The target was a Velvet domain-containing protein from Thermothielavioides terrestris: MAAWTQEEWEMMTEEERNEPIPMFRVRQNMTGPVYRGQWLYPSTIARLEIDPKDAEKARRRLRNNRFIARVQLLTVPDEIDGTDVFLAGDKAARPTLGQHPIPLEDGQPALYLDFEFAHLMVNRTGTFKLRINLFRASSNHQSEKFVAWADGRTFTCWPLVE

The starting binder was an antibody Fv, made of heavy and light variable domains: VH: QVQLVQSGAEVKKPGASVKVSCKASGYTFTNHNIHWVRQAPGQRLEWMGDIQPLFSVTGYNQKFKGRVTITRDTSASTAYMELSSLRSEDTAVYYCAREVMDVFASWGQGTLVTVSS VL: DIVMTQSPLSLPVTPGEPASISCRSRQSLLDDDGTNNLAWYLQKPGQSPQLLIYKASNRFSGVPDRFSGSGSGTDFTLKISRVEAEDVGVYYCFQYFDDSNTFGGGTKLEIK

Structure prediction before any mutation:
């Protein structure tokens, strides 16, 4: 999980640096062997934990559909981007609002946003990871701004045995 | 050290197109949006559009009515702005700028585009 | 587009004296998170713009303490407590509340 670059950190006031940062992580990875040309299973799911002080803000933002997550395919360890050529499927996801079963210490609901990638396929043999990038759309949804990223596990994509 | 280096000045006739480049260095190119801002002589700064370079997602100022196209080449760490159907009022200095926390923290040196009949 | 209006247009100042620049927006720039989406840029003669202030009152890294921003909603002020020779240039306010992304008309600060 990366919330801030070094430059962003250096720009920030002390007050800004002390604000909670969103926790964004991959909570579900594909399992088992990965074969070229087959759908990854189970779905890759990234989760954004909502700061409890911002729960009403999060509900408003979800109603406005401001968040979008987009997936990259990166080689390991050199992180060469193969997304456009070697990754197929639904490479963007909109959030689903969820609630943890145990509330926070003050009784407020513990909320999260899940971003599910149910249809992904890798068309190249090699060693890779998925990087899920989180963006917040502009008010008219024409552009988007980077929020955070999170990496799934490293995996090997094997040739399909004839 | 962050740098944005733009291509050189251009002289164009009305109706032509111009493409200005903005080569970035000193940071991870795909982590920050690049914006294009112009300034006609004696006029205020005017936002033209931006690109999210990781996935090539663009936003444009509607004033330009589809005359502006913003692109990038991630392997070259370079953004481009193309303005078509040039008019004399498009004579301006064109800046690229790198967004950090929603504001323009780093700016290119500017590219003068002169449109004369 | 959110119209941004600056005053004064020109501001001659004696070195060492304070300066105050006003920016007014036609719409509120106050976001849902309680921040104002307003920035101040300085364009020194012959240079590209440089960021001074963001979120109405936050100084950008390396900007001297003599610069301060204030205001909320539609009315914003940039103050320089003691003007120095290197402060000469045109000051622009900028709204990033919506995707129209508009600048004010500029205030030219000059040394008398």
């Amino acid at each position: 999980m990366a919330a801030w670059t070094q430059e962003e950190w250096e720009m920030m006031t002390e007050e800004e640096r002390n604000e909670p940062i969103p926790m964004f992580r991959v909570r579900q990875n594909m399992t088992g062997p990965v074969y070229r040309g087959q759908w990854l299973y189970p779905s890759t799911i990234a989760r954004l934990e909502i700061d409890p002080k911002d729960a009403e803000k999060a509900r408003r933002r979800l109603r406005n559909n401001r968040f979008i997550a987009r997936v990259q395919l990166l080689t390991v360890p050199d992180e060469i981007d193969g997304t456009d050529v070697f990754l197929a499927g639904d490479k963007a996801a909109r959030p689903t609002l969820g609630q943890h079963p145990i509330p926070l210490e003050d009784g407020q609901p513990a909320l999260y946003l899940d971003f599910e990638f149910a249809h992904l396929m890798v068309n190249r043999t090699g060693t890779f990871k998925l990087r899920i990038n989180l963006f917040r759309a502009s008010s008219n949804h024409q552009s988007e701004k980077f929020v955070a990223w999170a990496d799934g596990r490293t995996f090997t994509c094997w040739p399909l045995v004839e | 050290q962050v740098q944005l280096v733009q291509s050189g000045a251009e002289v164009k006739k009305p109706g032509a197109s111009v493409k200005v480049s903005c080569k970035a260095s000193g940071y991870t190119f795909t982590n920050h949006n690049i914006h294009w801002v112009r300034q006609a002589p004696g006029q205020r700064l005017e936002w033209m559009g931006d690109i999210q370079p990781l996935f090539s997602v663009t936003g444009y100022n509607q004033k330009f009515k589809g005359r502006v196209t913003i692109t990038r080449d991630t392997s070259a760490s370079t953004a481009y702005m193309e303005l078509s159907s040039l008019r004399s009022e498009d004579t301006a200095v064109y800046y690229c700028a790198r967004e950090v926390m929603d504001v323009f923290a780093s700016w290119g040196q500017g590219t003068l585009v002169t449109v004369s009949s | 587009d959110i119209v941004m209006t600056q005053s004064p247009l020109s501001l001659p100042v004696t070195p060492g004296e304070p300066a105050s620049i006003s920016c007014r927006s036609r719409q509120s720039l106050l976001d849902d998170d309680g921040t104002n989406n307003l920035a101040w840029y300085l364009q020194k003669p012959g240079q590209s713009p440089q960021l001074l202030i963001y979120k109405a009152s936050n100084r950008f890294s390396g900007v001297p303490d003599r610069f301060s921003g204030s205001g909320s909603g539609t009315d914003f002020t940039l103050k320089i407590s003691r003007v120095e020779a290197e402060d000469v240039g045109v000051y622009y306010c900028f709204q990033y509340f919506d995707d129209s992304n508009t600048f004010g008309g500029g205030t030219k600060l000059e040394i008398k």

Numbering runs sequentially along each chain. Residues marked heavy or light belong to the antibody, and all others to the target. Every structure and binding effect described here was computed, not measured.

The site had two main parts. Strands carrying Arg70, Asn133, Phe135, Glu144 and Lys145 met the heavy CDR loops, while a helical region carrying Glu7, Glu8, Met11 and Glu16 faced CDR-H3 and CDR-L2. The starting design served as the first running best.

## Step 1: heavy F55S/V100L

Heavy Phe55 in CDR-H2 lay across Arg70, Val71, Gln72, Asn133 and Phe135, and heavy Val100 in CDR-H3 touched Glu8 and Met11. For predicted binding, F55S/V100L was beneficial, and it became the running best.

Heavy Ser55 still touched Phe135 and hydrogen-bonded to Glu144, as heavy Gln52 had done before. Heavy Leu100 met Glu7 and Met11, while heavy Asn31 and heavy Leu54 reached Phe146. Removing the ring may have let CDR-H2 settle differently, though either edit could have supplied the gain.

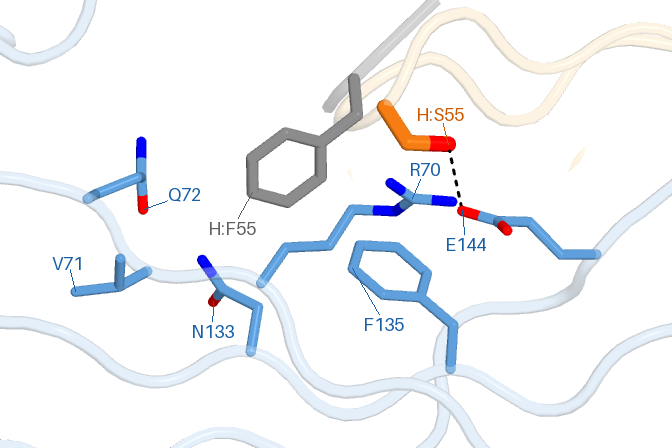
Heavy F55S, with the old side chain gray, the new one orange, and target residues including Arg70, Phe135 and Glu144 blue. Only one of the repeated predictions is pictured each time, with dashes for its possible hydrogen bonds; the discussion ignores those that don't recur across predictions.

## Step 2: heavy N31H/Q52T

Heavy Asn31 in CDR-H1 touched Phe146, and heavy Gln52 in CDR-H2 rested against Phe135, Glu144 and Lys145. With N31H/Q52T introduced, the computed verdict was severe impairment, and the pair was dropped.

Heavy His31 kept Phe146. Heavy Thr52 bonded to the Glu144 backbone but lost Lys145, so its shorter reach may have contributed.

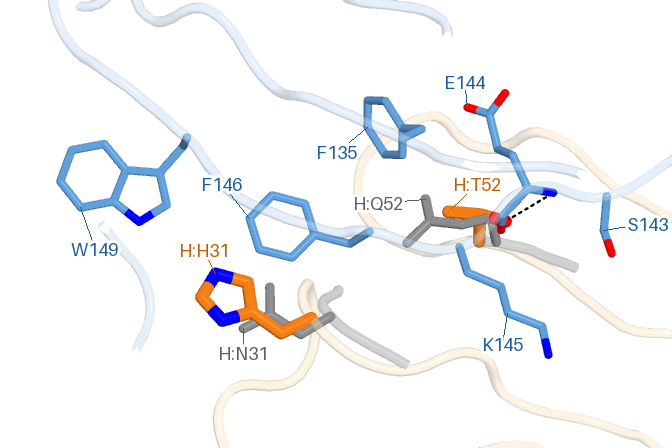
Heavy N31H/Q52T with target Phe135, Glu144, Lys145 and Phe146.

## Step 3: heavy V57N

Heavy Val57 in CDR-H2 leaned on Ser143 and Glu144. According to the model, V57N likely had little effect on binding, so valine stayed.

Heavy Asn57 kept both contacts and bonded to the Glu144 backbone, while light Asp99 lost its bond to Asn140. A new hydrogen bond often only repays the cost of displacing water, which may have happened here.

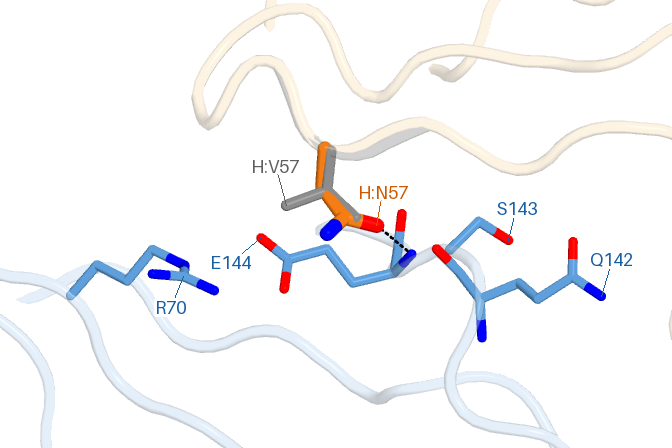
Heavy V57N with target Ser143 and Glu144.

## Step 4: heavy T58S/light K55E

Heavy Thr58 in CDR-H2 only grazed Gln142 and Ser143, whereas light Lys55 in CDR-L2 formed a salt bridge with Glu16. The expected effect on affinity was strongly detrimental, and neither edit was kept.

The variant could not be placed reliably on the target. Repulsion between light Glu55 and Glu16 was a plausible cause, although the charge reversal was never tried alone.

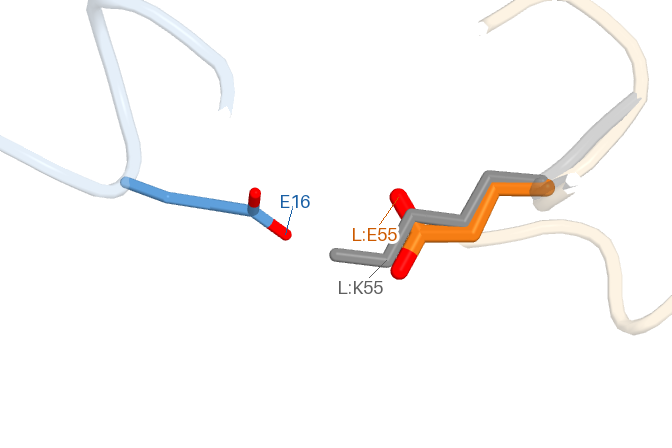
Light K55E laid onto the earlier design's pose, with target Glu16.

## Step 5: heavy S55M/M101R

Heavy Ser55 touched Phe135 and bonded to Glu144, and heavy Met101 in CDR-H3 sat against Glu8 and Met11. Following S55M/M101R, predicted binding was greatly reduced, leaving the running best unchanged.

Heavy Met55 touched Arg70 and Phe135 without bonding to Glu144. Heavy Arg101 left Glu8, contacted Met11 and Met12, and formed a salt bridge with Glu16. That bridge, to an acid already paired with light Lys55, apparently could not offset the losses.

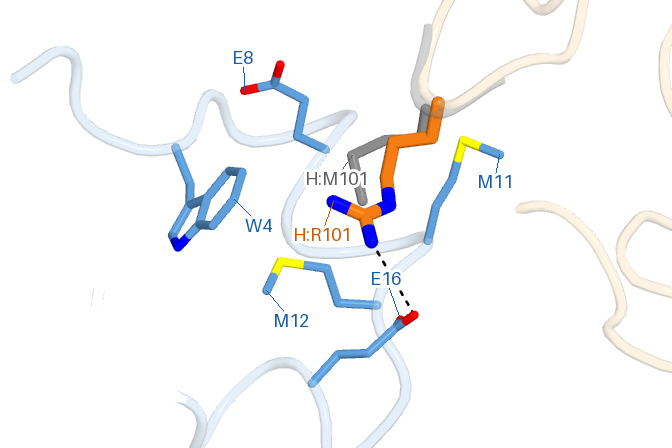
Heavy M101R with target Glu8, Met11, Met12 and Glu16.

## Step 6: heavy S55T/R98I

Heavy Ser55 offered its hydroxyl to Glu144, and heavy Arg98 in CDR-H3 formed a salt bridge with Glu7. For modelled binding, S55T/R98I was highly detrimental and was discarded.

No dependable pose emerged. Threonine retained a hydroxyl, while isoleucine could not pair with Glu7, making the lost charge the likelier culprit, though threonine's extra methyl might also have crowded the loop.

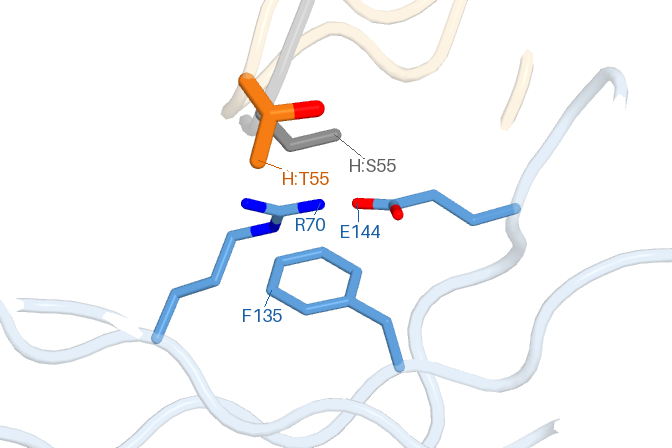
Heavy S55T laid onto the earlier design's pose, with target Arg70, Phe135 and Glu144.

## Step 7: heavy L54V/V57H

In CDR-H2, heavy Leu54 nestled among Asn133, Phe135 and Phe146, and heavy Val57 touched Ser143 and Glu144. The model indicated that L54V/V57H likely diminished binding greatly, so both were set aside.

The new contacts were uncertain. Valine may have been too short for the aromatic patch, or histidine too bulky beside Glu144.

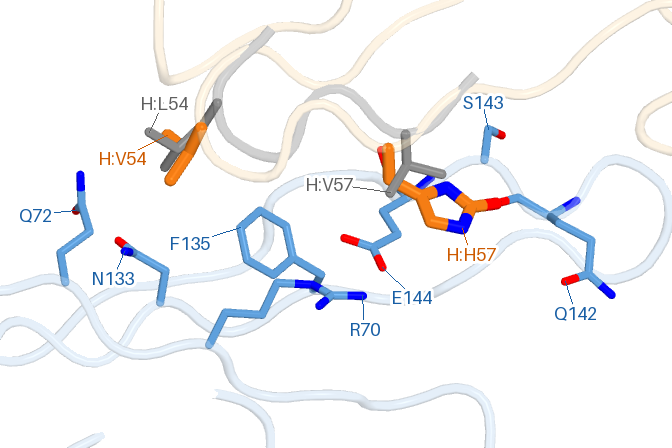
Heavy L54V/V57H with target Asn133, Phe135, Ser143 and Glu144.

## Step 8: heavy L54I/light D32N

Heavy Leu54 covered the same patch, and light Asp32 in CDR-L1 formed a salt bridge with Arg60. The predicted effect on affinity was sharply detrimental, and the running best stood.

The model found no convincing arrangement. Isoleucine branches closer to the backbone than leucine and may have fitted poorly, but its effect could not be separated from the loss of charge.

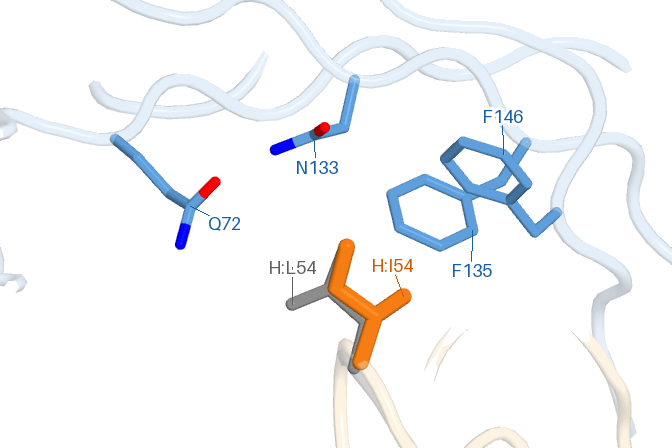
Heavy L54I laid onto the earlier design's pose, with target Asn133, Phe135 and Phe146.

## Step 9: heavy E99W

Heavy Glu99 in CDR-H3 lay against Lys145 and formed a salt bridge with it. After E99W, computed binding fell steeply, and glutamate was retained.

No trustworthy complex was obtained. This single edit probably did harm by removing a charge partner of Lys145, by forcing a large ring into its place, or both.

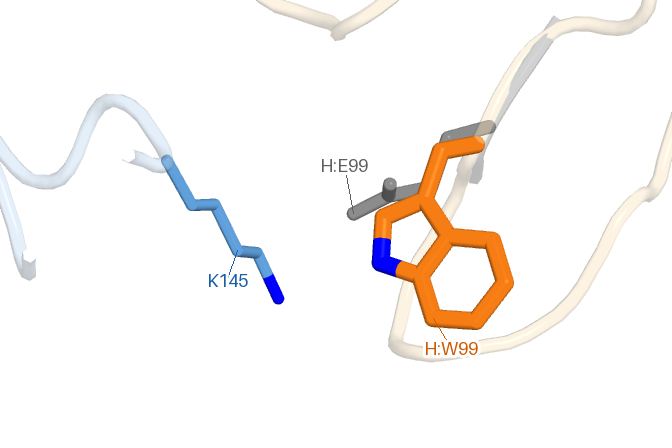
Heavy E99W with target Lys145.

## Step 10: heavy L54Q

Heavy Leu54, in contact with Asn133, Phe135 and Phe146, was now changed alone. For predicted binding, L54Q was detrimental, and leucine stayed.

Of those partners, heavy Gln54 kept only Phe135. A polar amide presumably covered the two aromatic rings less well than leucine's hydrocarbon branches.

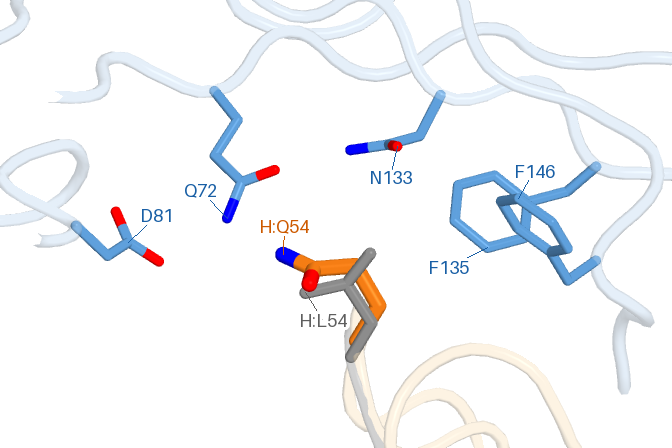
Heavy L54Q with target Asn133, Phe135 and Phe146.

## Step 11: heavy N31R

Heavy Asn31 rested on Phe146. Once N31R was introduced, the computed verdict was improvement, and the edit joined the running best.

Heavy Arg31 kept Phe146 and extended to Trp149. Arginine's long chain and flat, charged tip sit well against aromatic rings, which may explain the gain.

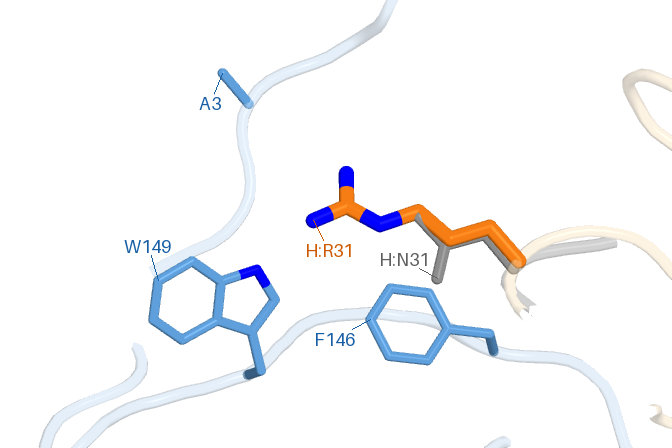
Heavy N31R with target Ala3, Phe146 and Trp149.

## Step 12: heavy H32Y/light D32P

Heavy His32 in CDR-H1 only brushed Glu8, and light Asp32 by now scarcely reached Arg60. By the model's account, the pair likely enhanced binding, and both edits were carried forward.

Heavy Tyr32 lay against Glu8 and hydrogen-bonded to it and to Thr5. Heavy Arg31 gained contact with Thr5, a bond to the Ala3 backbone and a salt bridge with Glu8. Light Pro32 made no lasting contact. The new polar network was the more visible explanation, though proline could have helped by stiffening its loop.

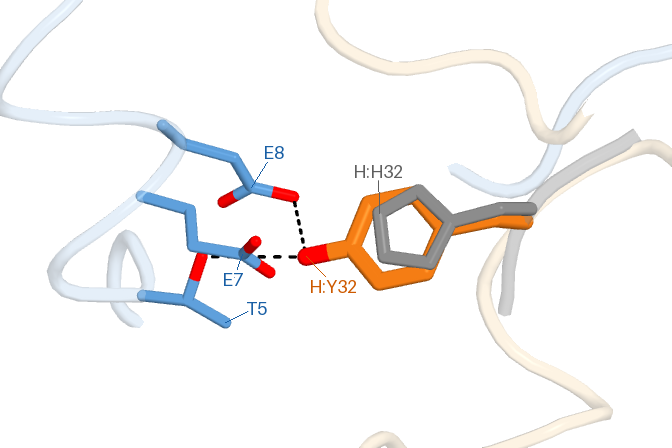
Heavy H32Y with target Thr5, Glu7 and Glu8.

## Step 13: heavy L54F/S55E

Heavy Leu54 touched Asn133, Phe135 and Phe146, while heavy Ser55 touched Phe135 and bonded to Glu144. The expected effect of L54F/S55E on affinity was detrimental, and it was not adopted.

Heavy Phe54 gained Arg70 and Gln72 but left Phe146, and heavy Glu55 touched only Arg70. Losing Phe146, or bringing an acid near Glu144, could have been responsible.

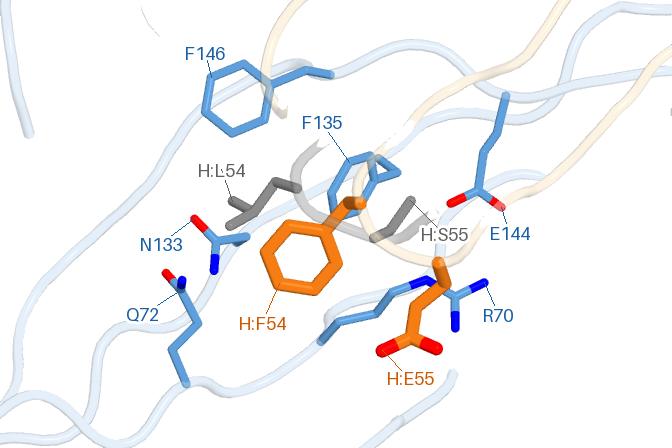
Heavy L54F/S55E with target Arg70, Phe135, Glu144 and Phe146.

## Step 14: heavy Y32F/S55G

Heavy Tyr32 bonded to Thr5 and Glu8, and heavy Ser55 to Glu144. Following Y32F/S55G, modelled binding was much reduced, so the running best was kept.

Heavy Phe32 still lay against Glu8 but made neither bond, heavy Gly55 merely skimmed Arg70, and heavy Leu54 slipped off Phe146. Removing the two hydroxyls probably mattered, as might glycine's flexibility, but each edit's share was unknown.

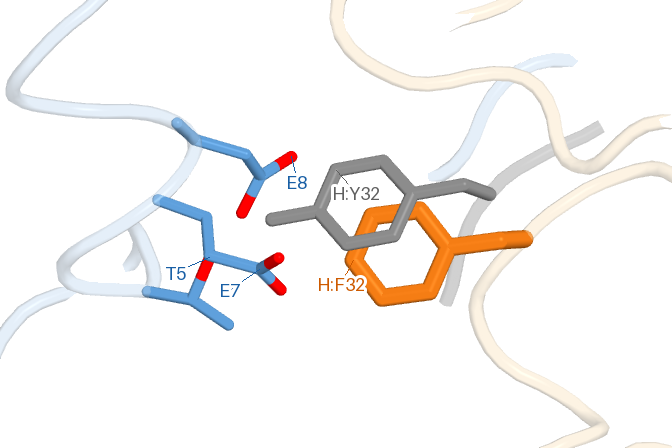
Heavy Y32F with target Thr5, Glu7 and Glu8.

## Step 15: heavy G59Q/light F60V

Heavy Gly59 in CDR-H2 made glancing contact with His141 and Ser143, and light Phe60 in CDR-L2 rested on Met11. For predicted binding, the pair was roughly neutral and was not kept.

Heavy Gln59 reached Ser143, light Val60 lost hold of Met11, and CDR-L3 gained contacts as the heavy chain shed others. These changes may have cancelled out.

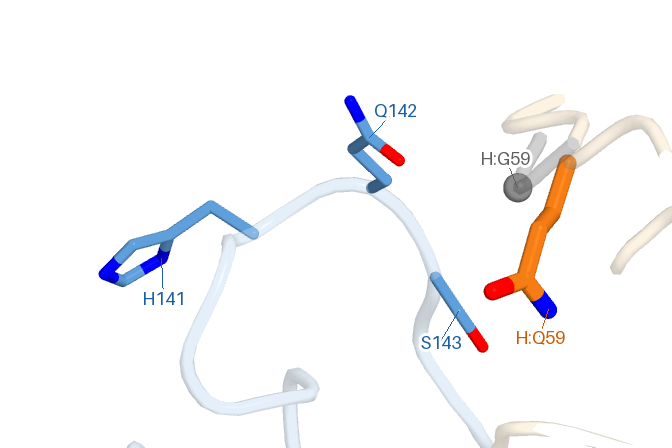
Heavy G59Q with target His141, Gln142 and Ser143.

## The resulting design

The overall best came from step 12 and carried heavy N31R/H32Y/F55S/V100L and light D32P. It had a confidently modelled interface and was predicted to bind far better than the start.

Its sequence was: VH: QVQLVQSGAEVKKPGASVKVSCKASGYTFTRYNIHWVRQAPGQRLEWMGDIQPLSSVTGYNQKFKGRVTITRDTSASTAYMELSSLRSEDTAVYYCARELMDVFASWGQGTLVTVSS VL: DIVMTQSPLSLPVTPGEPASISCRSRQSLLDPDGTNNLAWYLQKPGQSPQLLIYKASNRFSGVPDRFSGSGSGTDFTLKISRVEAEDVGVYYCFQYFDDSNTFGGGTKLEIK

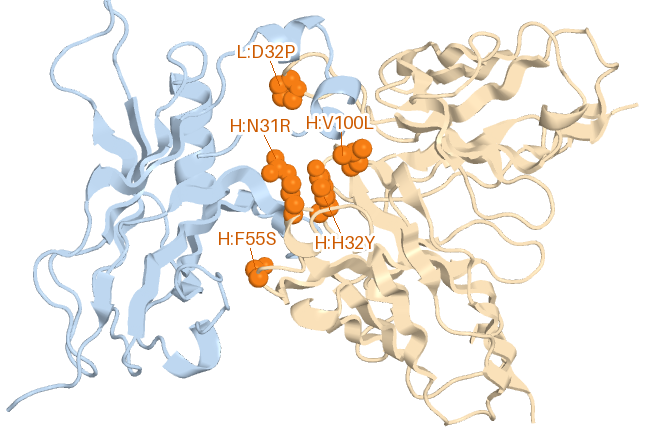
The final complex, with the target pale blue, the binder pale orange and side chains that differ from the start as orange spheres.

## What this target wants

Around the acidic helical region, the predictions favored positive charges and hydrogen-bond donors: heavy Arg31 and heavy Tyr32 at Thr5 and Glu8, heavy Arg98 at Glu7, and light Lys55 at Glu16. Met11 was covered by the hydrophobic side chains of heavy Leu100, heavy Met101, light Tyr54 and light Phe60.

On the strands, they favored leucine at heavy 54 to span Phe135 and Phe146, a small hydroxyl side chain at heavy 55 for Glu144, the reach of glutamine at heavy 52, and an acid at heavy 99 for Lys145. Single edits supported the preferences at heavy 31, 54 and 99, while the rest relied on paired edits or contacts alone.

The predictions argued against a polar amide at heavy 54, a bulky ring at heavy 99 and, less certainly, removing those hydroxyls or the charges facing Glu7 and Glu16. They generally favored adding contacts while leaving these anchors in place.